The target is SdhE, an FAD assembly factor from Cocleimonas, and the sequence used here may be just one domain of it. SdhE proteins help attach the flavin cofactor to succinate dehydrogenase.

Target sequence: MKDTPEYSKLRWHCRRGVKELDVVFCEFLENHYPTADEETQQGFKELLDIEDPILLSLLMNYHTTDNELHNRIMVKLRDLF

Starting nanobody: QVQLQESGGGLVQAGGSLTLSCAVSGLTDDIYAMGWFRQAPGKEREFVAAISLLFDPTYYTDSVKGRFTISRDNAKNTVFLQMNSLKPEDTAVYYCAASKVLKVEALRNPANVDYWGQGTQVTVSS

A model of the two together, with the target as the first chain:
């Protein structure tokens, strides 16, 4: 998986230029994503399309969304730190 | 070079309050957690509290929960330990710590500390 073009694209998407986001998303991608189920993998890819200010707010637990899968993945992301 | 300098220690009556400060310089990009340890005479250095430098989640040893609060200022140069409802058993030298661990709870193990401060004495009298 990690040697595929698809995974390389995800690695690029995780490099957002904001240290806090880079550290957390890259940790998940490298150490949790490869063994996650397909639903979680898809939800993670969807989270990467969200704007940085909103992602920061979600990681800080200031907001939740109406997407329960995204909320569950955000819990896993917060647990990394 | 990461340097940690504690201040704010002193003598206080039981039930009193004290705020410790840790001035931080030379922080590198790979330091993700900071915290406080304490060491009473003849005892091992023990974990007190930790804060993540990623979004500021905190972790406390059970004996201080509800009494102590770890925080940091938004300029990220100072970490604080607010100590309320102090007891004689809180008497110790308090050390600031910095670590490369990503998970804040991992700082509870002193083997994961990468940098130590010099310590500040807190004495709680009856």

The target's site is mostly helical. It combines the nonpolar V23, V24, L59, M60 and L80 with the charged K19, E20, E27 and D79, and it includes F81 at the chain's end. The binder, a 126-residue nanobody, meets it with all three CDR loops. Numbering runs sequentially along each chain and follows no antibody scheme.

Every structure and binding outcome here comes from computation, not from experiment. Each trial makes substitutions in the template, meaning the best design so far, and is judged against it.

## Trial 1: D29Q and L102K

In the starting nanobody, D29 of CDR1 forms a backbone hydrogen bond with the target's K19, and L102 of CDR3 rests against the target's E27 and L80. With D29Q and L102K, computed binding drops sharply, and no reliable pose emerges. Lysine could in principle pair with E27, but it probably covers the nonpolar L80 less well than leucine does. The change at 29 may also contribute.

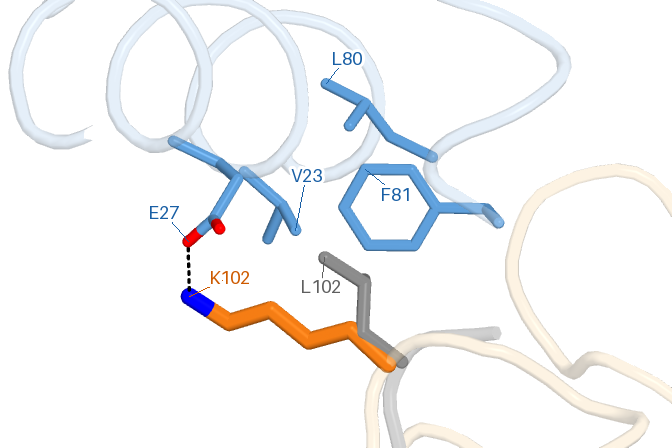
L102K is shown beside the target's V23, E27, L80 and F81, with the old side chain gray, the new one orange and target residues blue. These views use one predicted model apiece and draw its polar contacts as dashes; the text counts only contacts that most of the models share.

## Trial 2: F55V and V104A

F55V replaces a CDR2 ring that touches the target's E20, L56, L59, M60 and F81, while V104A trims a CDR3 residue that only grazes F81. Computed binding goes far down. The nanobody has no dependable placement, and the likelier cause is position 55, where valine is too short to span the same surface.

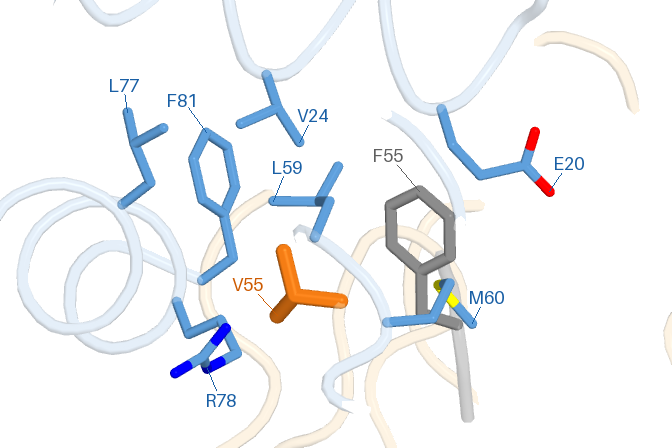
F55V is shown with the target's E20, V24, L59, M60 and F81.

## Trial 3: D56P and A106K

Neither D56 in CDR2 nor A106 in CDR3 has a steady contact with the target. D56P and A106K together raise computed binding, and this design becomes the template.

P56 brushes the target's M60, while K106 makes no lasting contact. Elsewhere, the binder's K103 gains contact with F81, and its L54 loses contact with E20. Proline may steady the loop while removing a charge near nonpolar surface, though the two substitutions cannot be credited separately.

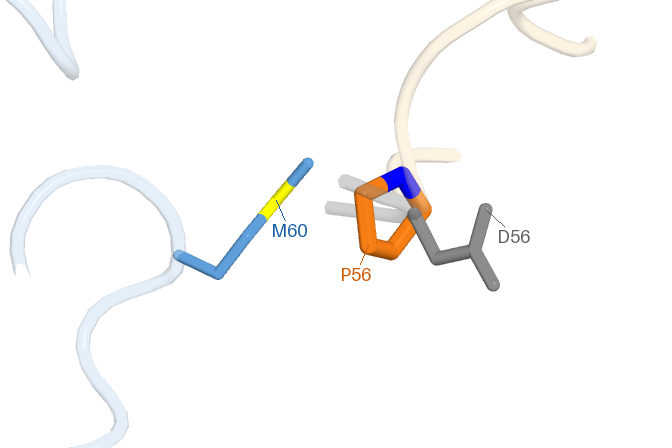
D56P is shown next to the target's M60.

## Trial 4: L54S and L102I

In this template, L54 of CDR2 leans on the target's K19 and V23, and L102 lies against V23, E27, L80 and F81. Substituting L54S and L102I brings a large fall in computed binding, with the pose left uncertain. Serine gives up most of leucine's nonpolar surface. Isoleucine keeps it but branches closer to the backbone, which may fit less well.

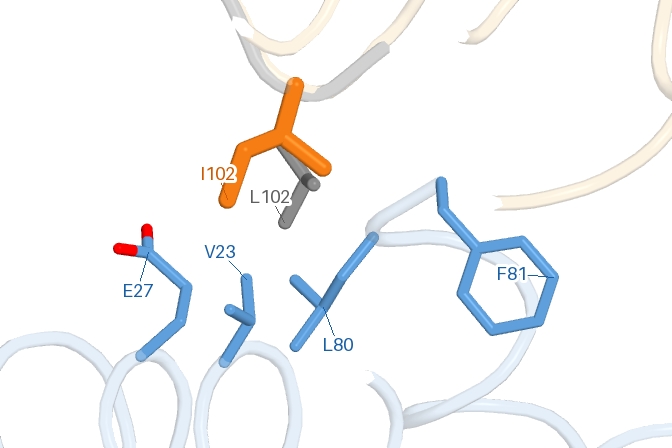
L102I, with the variant overlaid on the earlier pose, is shown among the target's V23, E27, L80 and F81.

## Trial 5: D29R, Y32P and F55W

This trial combines D29R, at the backbone hydrogen bond to the target's K19, with Y32P, at a CDR1 ring resting on V23, and F55W, at the ring now touching E20, V24, M60 and F81. Computed binding goes down steeply.

No trustworthy pose remains to separate the three effects. Proline removes the aromatic cover over V23 and may distort CDR1, and arginine brings positive charge near K19. Either could mask whatever tryptophan does.

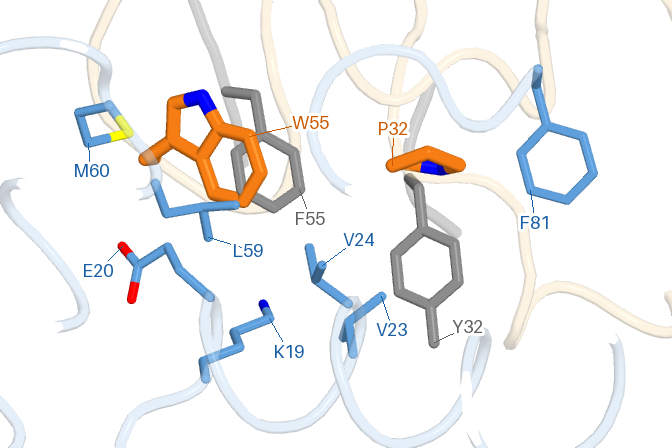
F55W and Y32P are shown with the target's K19, E20, V23, V24, M60 and F81.

## Trial 6: L54H and F55N

L54H and F55N alter neighbors in CDR2 that between them cover the target's K19, E20, V23, V24, M60 and F81. The result is much lower computed binding and no settled pose. Both replacements are more polar, and asparagine in particular seems a poor stand-in for a large ring on nonpolar surface.

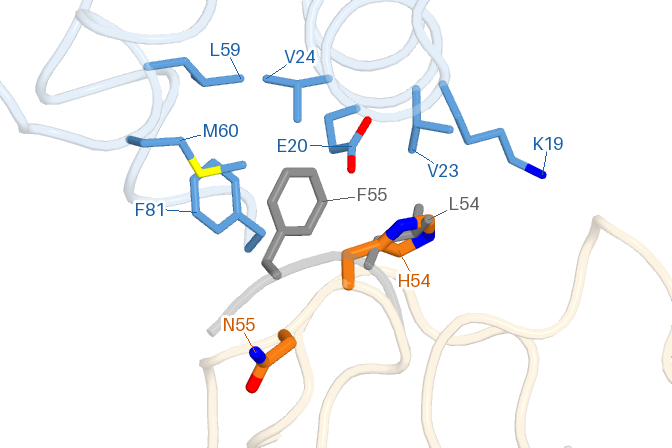
L54H and F55N, superimposed on the earlier pose, are shown with the target's K19, E20, V23, V24, M60 and F81.

## Trial 7: L54Y, V104I and E105K

L54Y replaces the leucine lying on the target's K19 and V23, while V104I and E105K change CDR3 residues with no steady contact. Computed binding goes up, and all three pass into the template.

Y54 lies against K19 and E20, I104 lightly touches F81, and K105 has no regular partner. The binder's F55 now reaches V23, and P56 settles against M60. Tyrosine's flat ring plausibly suits the carbon stems of the two charged target residues, but the CDR3 changes may share the credit.

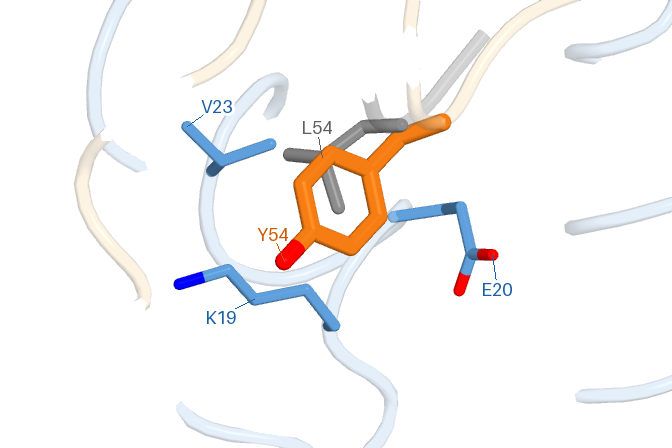
L54Y is shown with the target's K19, E20 and V23.

## Trial 8: F55Y, P56F and P57F

Three consecutive CDR2 residues change through F55Y, P56F and P57F. In the template, F55 contacts the target's E20, V23, V24, M60 and F81, P56 contacts M60, and P57 contacts F81. Computed binding falls a long way, and the complex cannot be modelled with confidence. Trading two prolines for bulky rings could loosen the loop and crowd the site, and tyrosine's hydroxyl may lack a partner.

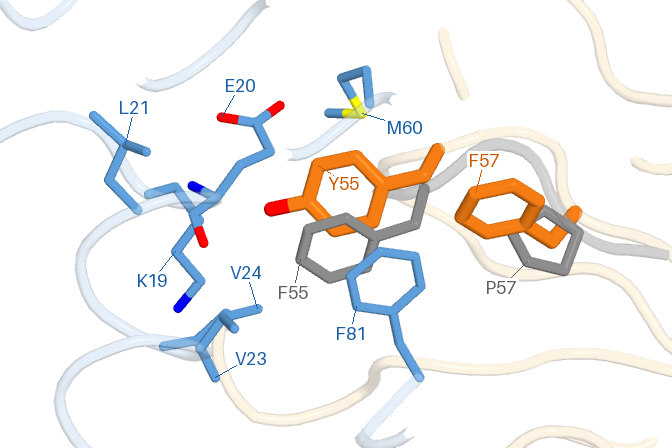
F55Y and P57F, placed on the earlier pose, are shown with the target's E20, V23, V24, M60 and F81.

## Trial 9: P56S and R108S

P56S replaces the proline against the target's M60, and R108S replaces a CDR3 arginine with no steady contact. Down goes computed binding, by a wide margin.

Neither serine holds a contact with the target. The binder's Y54 also loses E20, and F55 loses V23. These nearby losses suggest that proline helps position its neighbors, although an indirect effect of R108S remains possible.

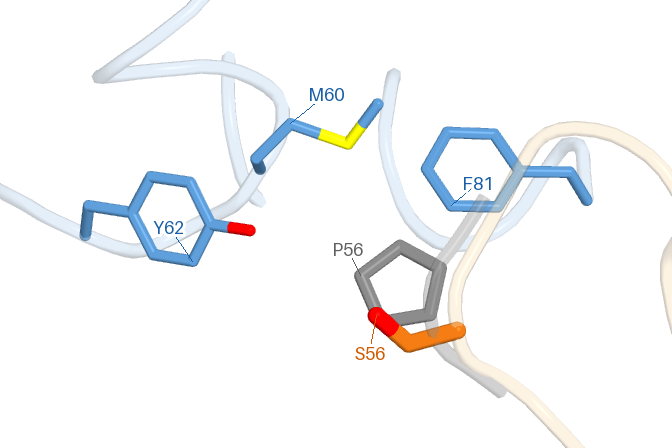
P56S is shown near the target's M60, Y62 and F81.

## Trial 10: F55L and K103M

F55L changes the ring that bridges five target residues. K103M changes a CDR3 lysine that forms a salt bridge with the target's D79, hydrogen bonds to its backbone, and touches L80 and F81. Computed binding is far lower, with no convincing pose. Both replacements are hydrophobic, but leucine covers less area than phenylalanine and methionine cannot form the salt bridge, so either may be responsible.

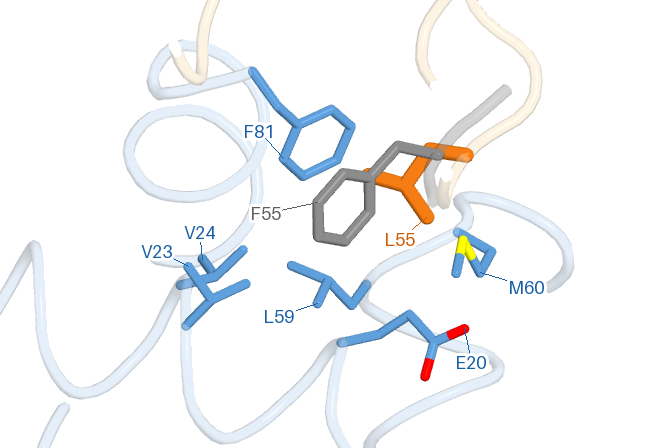
F55L, overlaid on the earlier pose, is shown among the target's E20, V23, V24, M60 and F81.

## Trial 11: Y54S and F55V

Y54S and F55V replace the CDR2 rings that sit on the target's K19 and E20 and on the adjoining nonpolar patch. Computed binding suffers a large drop, and the docking becomes unreliable. As in earlier trials with these same replacements, the short side chains probably leave too much of the site uncovered.

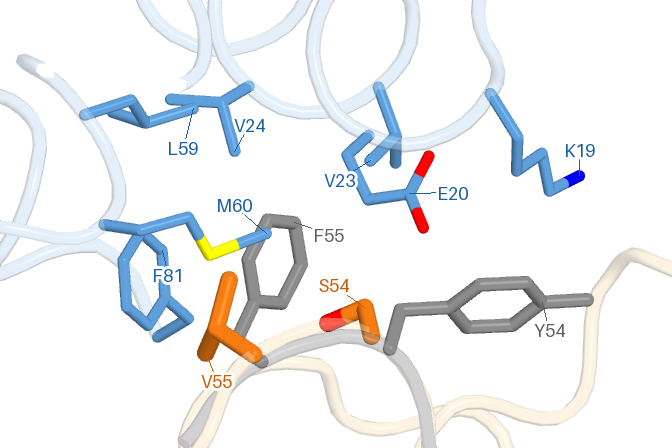
F55V and Y54S, superimposed on the earlier pose, are shown with the target's K19, E20, V23, V24, M60 and F81.

## Trial 12: Y54K and I104V

Y54K puts lysine where tyrosine meets the target's K19 and E20, and I104V restores the original residue at a glancing contact with F81. The pair sends computed binding far down and leaves no clear pose. Valine was tolerated in earlier templates, so suspicion falls on lysine, which lacks the flat ring and may be repelled by K19 despite the nearby E20.

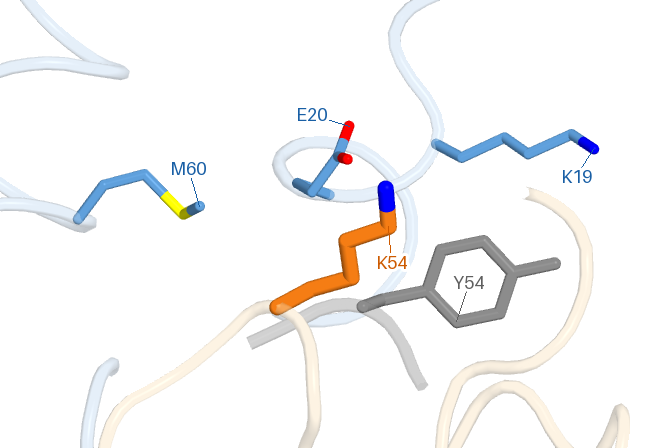
Y54K is shown with the target's K19, E20 and M60.

## Trial 13: Y54I and P56R

Here Y54I changes the residue on the target's K19 and E20, and P56R changes the one on M60. Computed binding declines heavily.

I54 still touches both K19 and E20, but R56 finds no steady contact, and the binder's P57 loses F81. As in trial 9, replacing P56 coincides with losses beside it, which again suggests a role in shaping the loop. Isoleucine's own effect is unresolved.

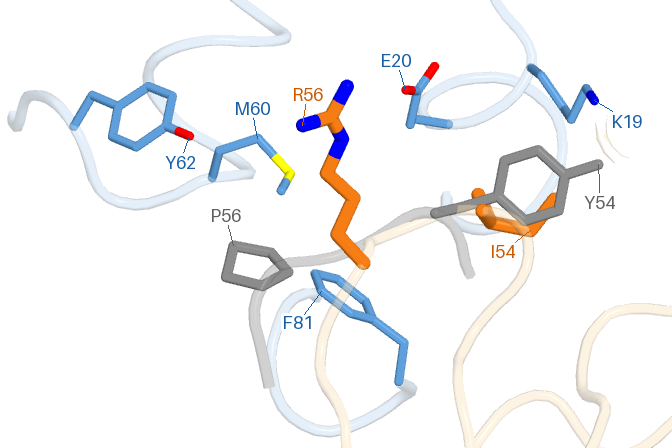
Y54I and P56R are shown with the target's K19, E20, M60 and F81.

## Trial 14: A33T and F55W

A33T changes a CDR1 residue with no steady contact, and F55W enlarges the ring on the target's E20, V23, V24, M60 and F81. Computed binding rises, making this the new template.

W55 keeps all five contacts and adds a hydrogen bond to the backbone of E20, presumably through its ring NH. T33 makes no steady contact, and the binder's K103 loses its contact with F81. Tryptophan is the likelier source of the gain, though it is not tested alone. Its presence in trial 5 suggests that the drop there came from the CDR1 substitutions or the different template.

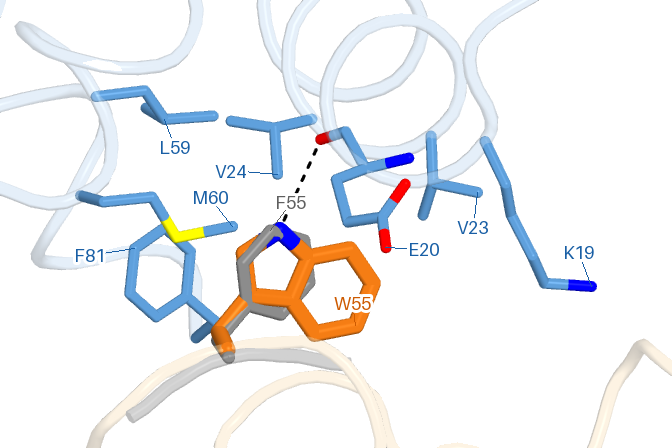
F55W is shown with the target's E20, V23, V24, M60 and F81.

## Trial 15: Y32E, L102V and K103F

Y32E replaces the ring on the target's V23, L102V shortens the residue on V23, E27, L80 and F81, and K103F replaces the partner of D79. A steep loss of computed binding follows, with no credible pose. Each could plausibly hurt: glutamate puts charge against a nonpolar residue, valine has less reach, and phenylalanine cannot pair with an acid.

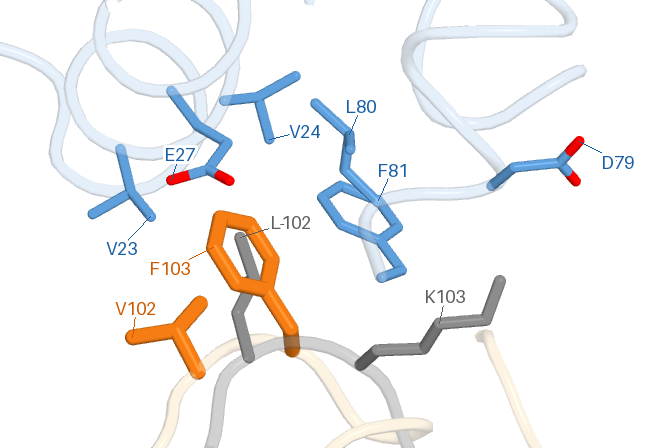
K103F and L102V are shown with the target's V23, E27, D79, L80 and F81.

## Trial 16: Y54T and P57S

In the current template, Y54 rests on the target's K19, and P57 on F81. With Y54T and P57S, computed binding goes down greatly and the placement is uncertain. Two rings give way to small polar side chains, probably weakening the packing on both sides of W55.

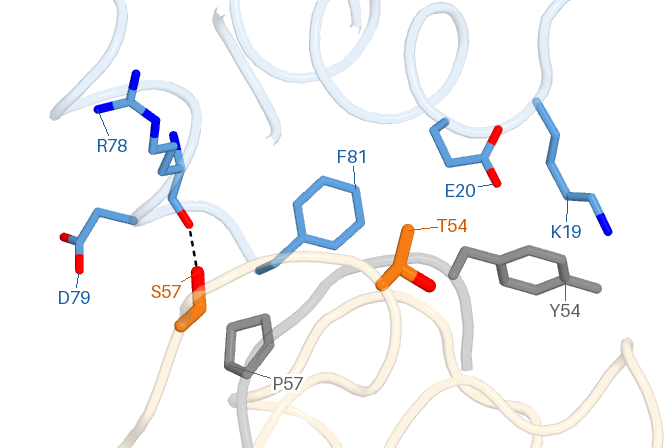
Y54T and P57S, from the binder's CDR2, are shown with the target's K19, E20 and F81.

## The best design

The best design comes from trial 14 and carries A33T, L54Y, F55W, D56P, V104I, E105K and A106K. Its computed binding is far above that of the starting nanobody, and its interface is predicted with confidence.

Final sequence: QVQLQESGGGLVQAGGSLTLSCAVSGLTDDIYTMGWFRQAPGKEREFVAAISLYWPPTYYTDSVKGRFTISRDNAKNTVFLQMNSLKPEDTAVYYCAASKVLKIKKLRNPANVDYWGQGTQVTVSS

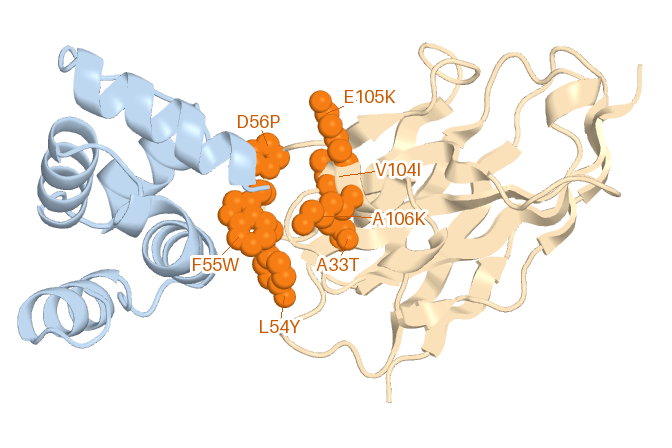
The whole final complex is shown with the target pale blue, the binder pale orange and side chains that differ from the start as orange spheres.

## What this target wants

The predictions favor a large aromatic residue at binder position 55, covering the target's V23, V24, M60 and F81, with tryptophan also able to hydrogen bond to the backbone of E20. Around it, they favor tyrosine at 54 against K19, and prolines at 56 and 57 against M60 and F81.

In CDR3, they favor leucine at 102 across V23, E27, L80 and F81, and lysine at 103 paired with D79. In CDR1, the best design keeps Y32 on V23 and the backbone hydrogen bond from D29 to K19. Contacts do not explain what T33, K105 and K106 contribute, if anything.

The predictions argue against small or charged side chains at 54, smaller ones at 55, replacing the CDR2 prolines or L102, and giving up the charge at 103. Because every trial changes several residues, these preferences are inferred from combinations, and they are best supported in CDR2, where the most variants are tried.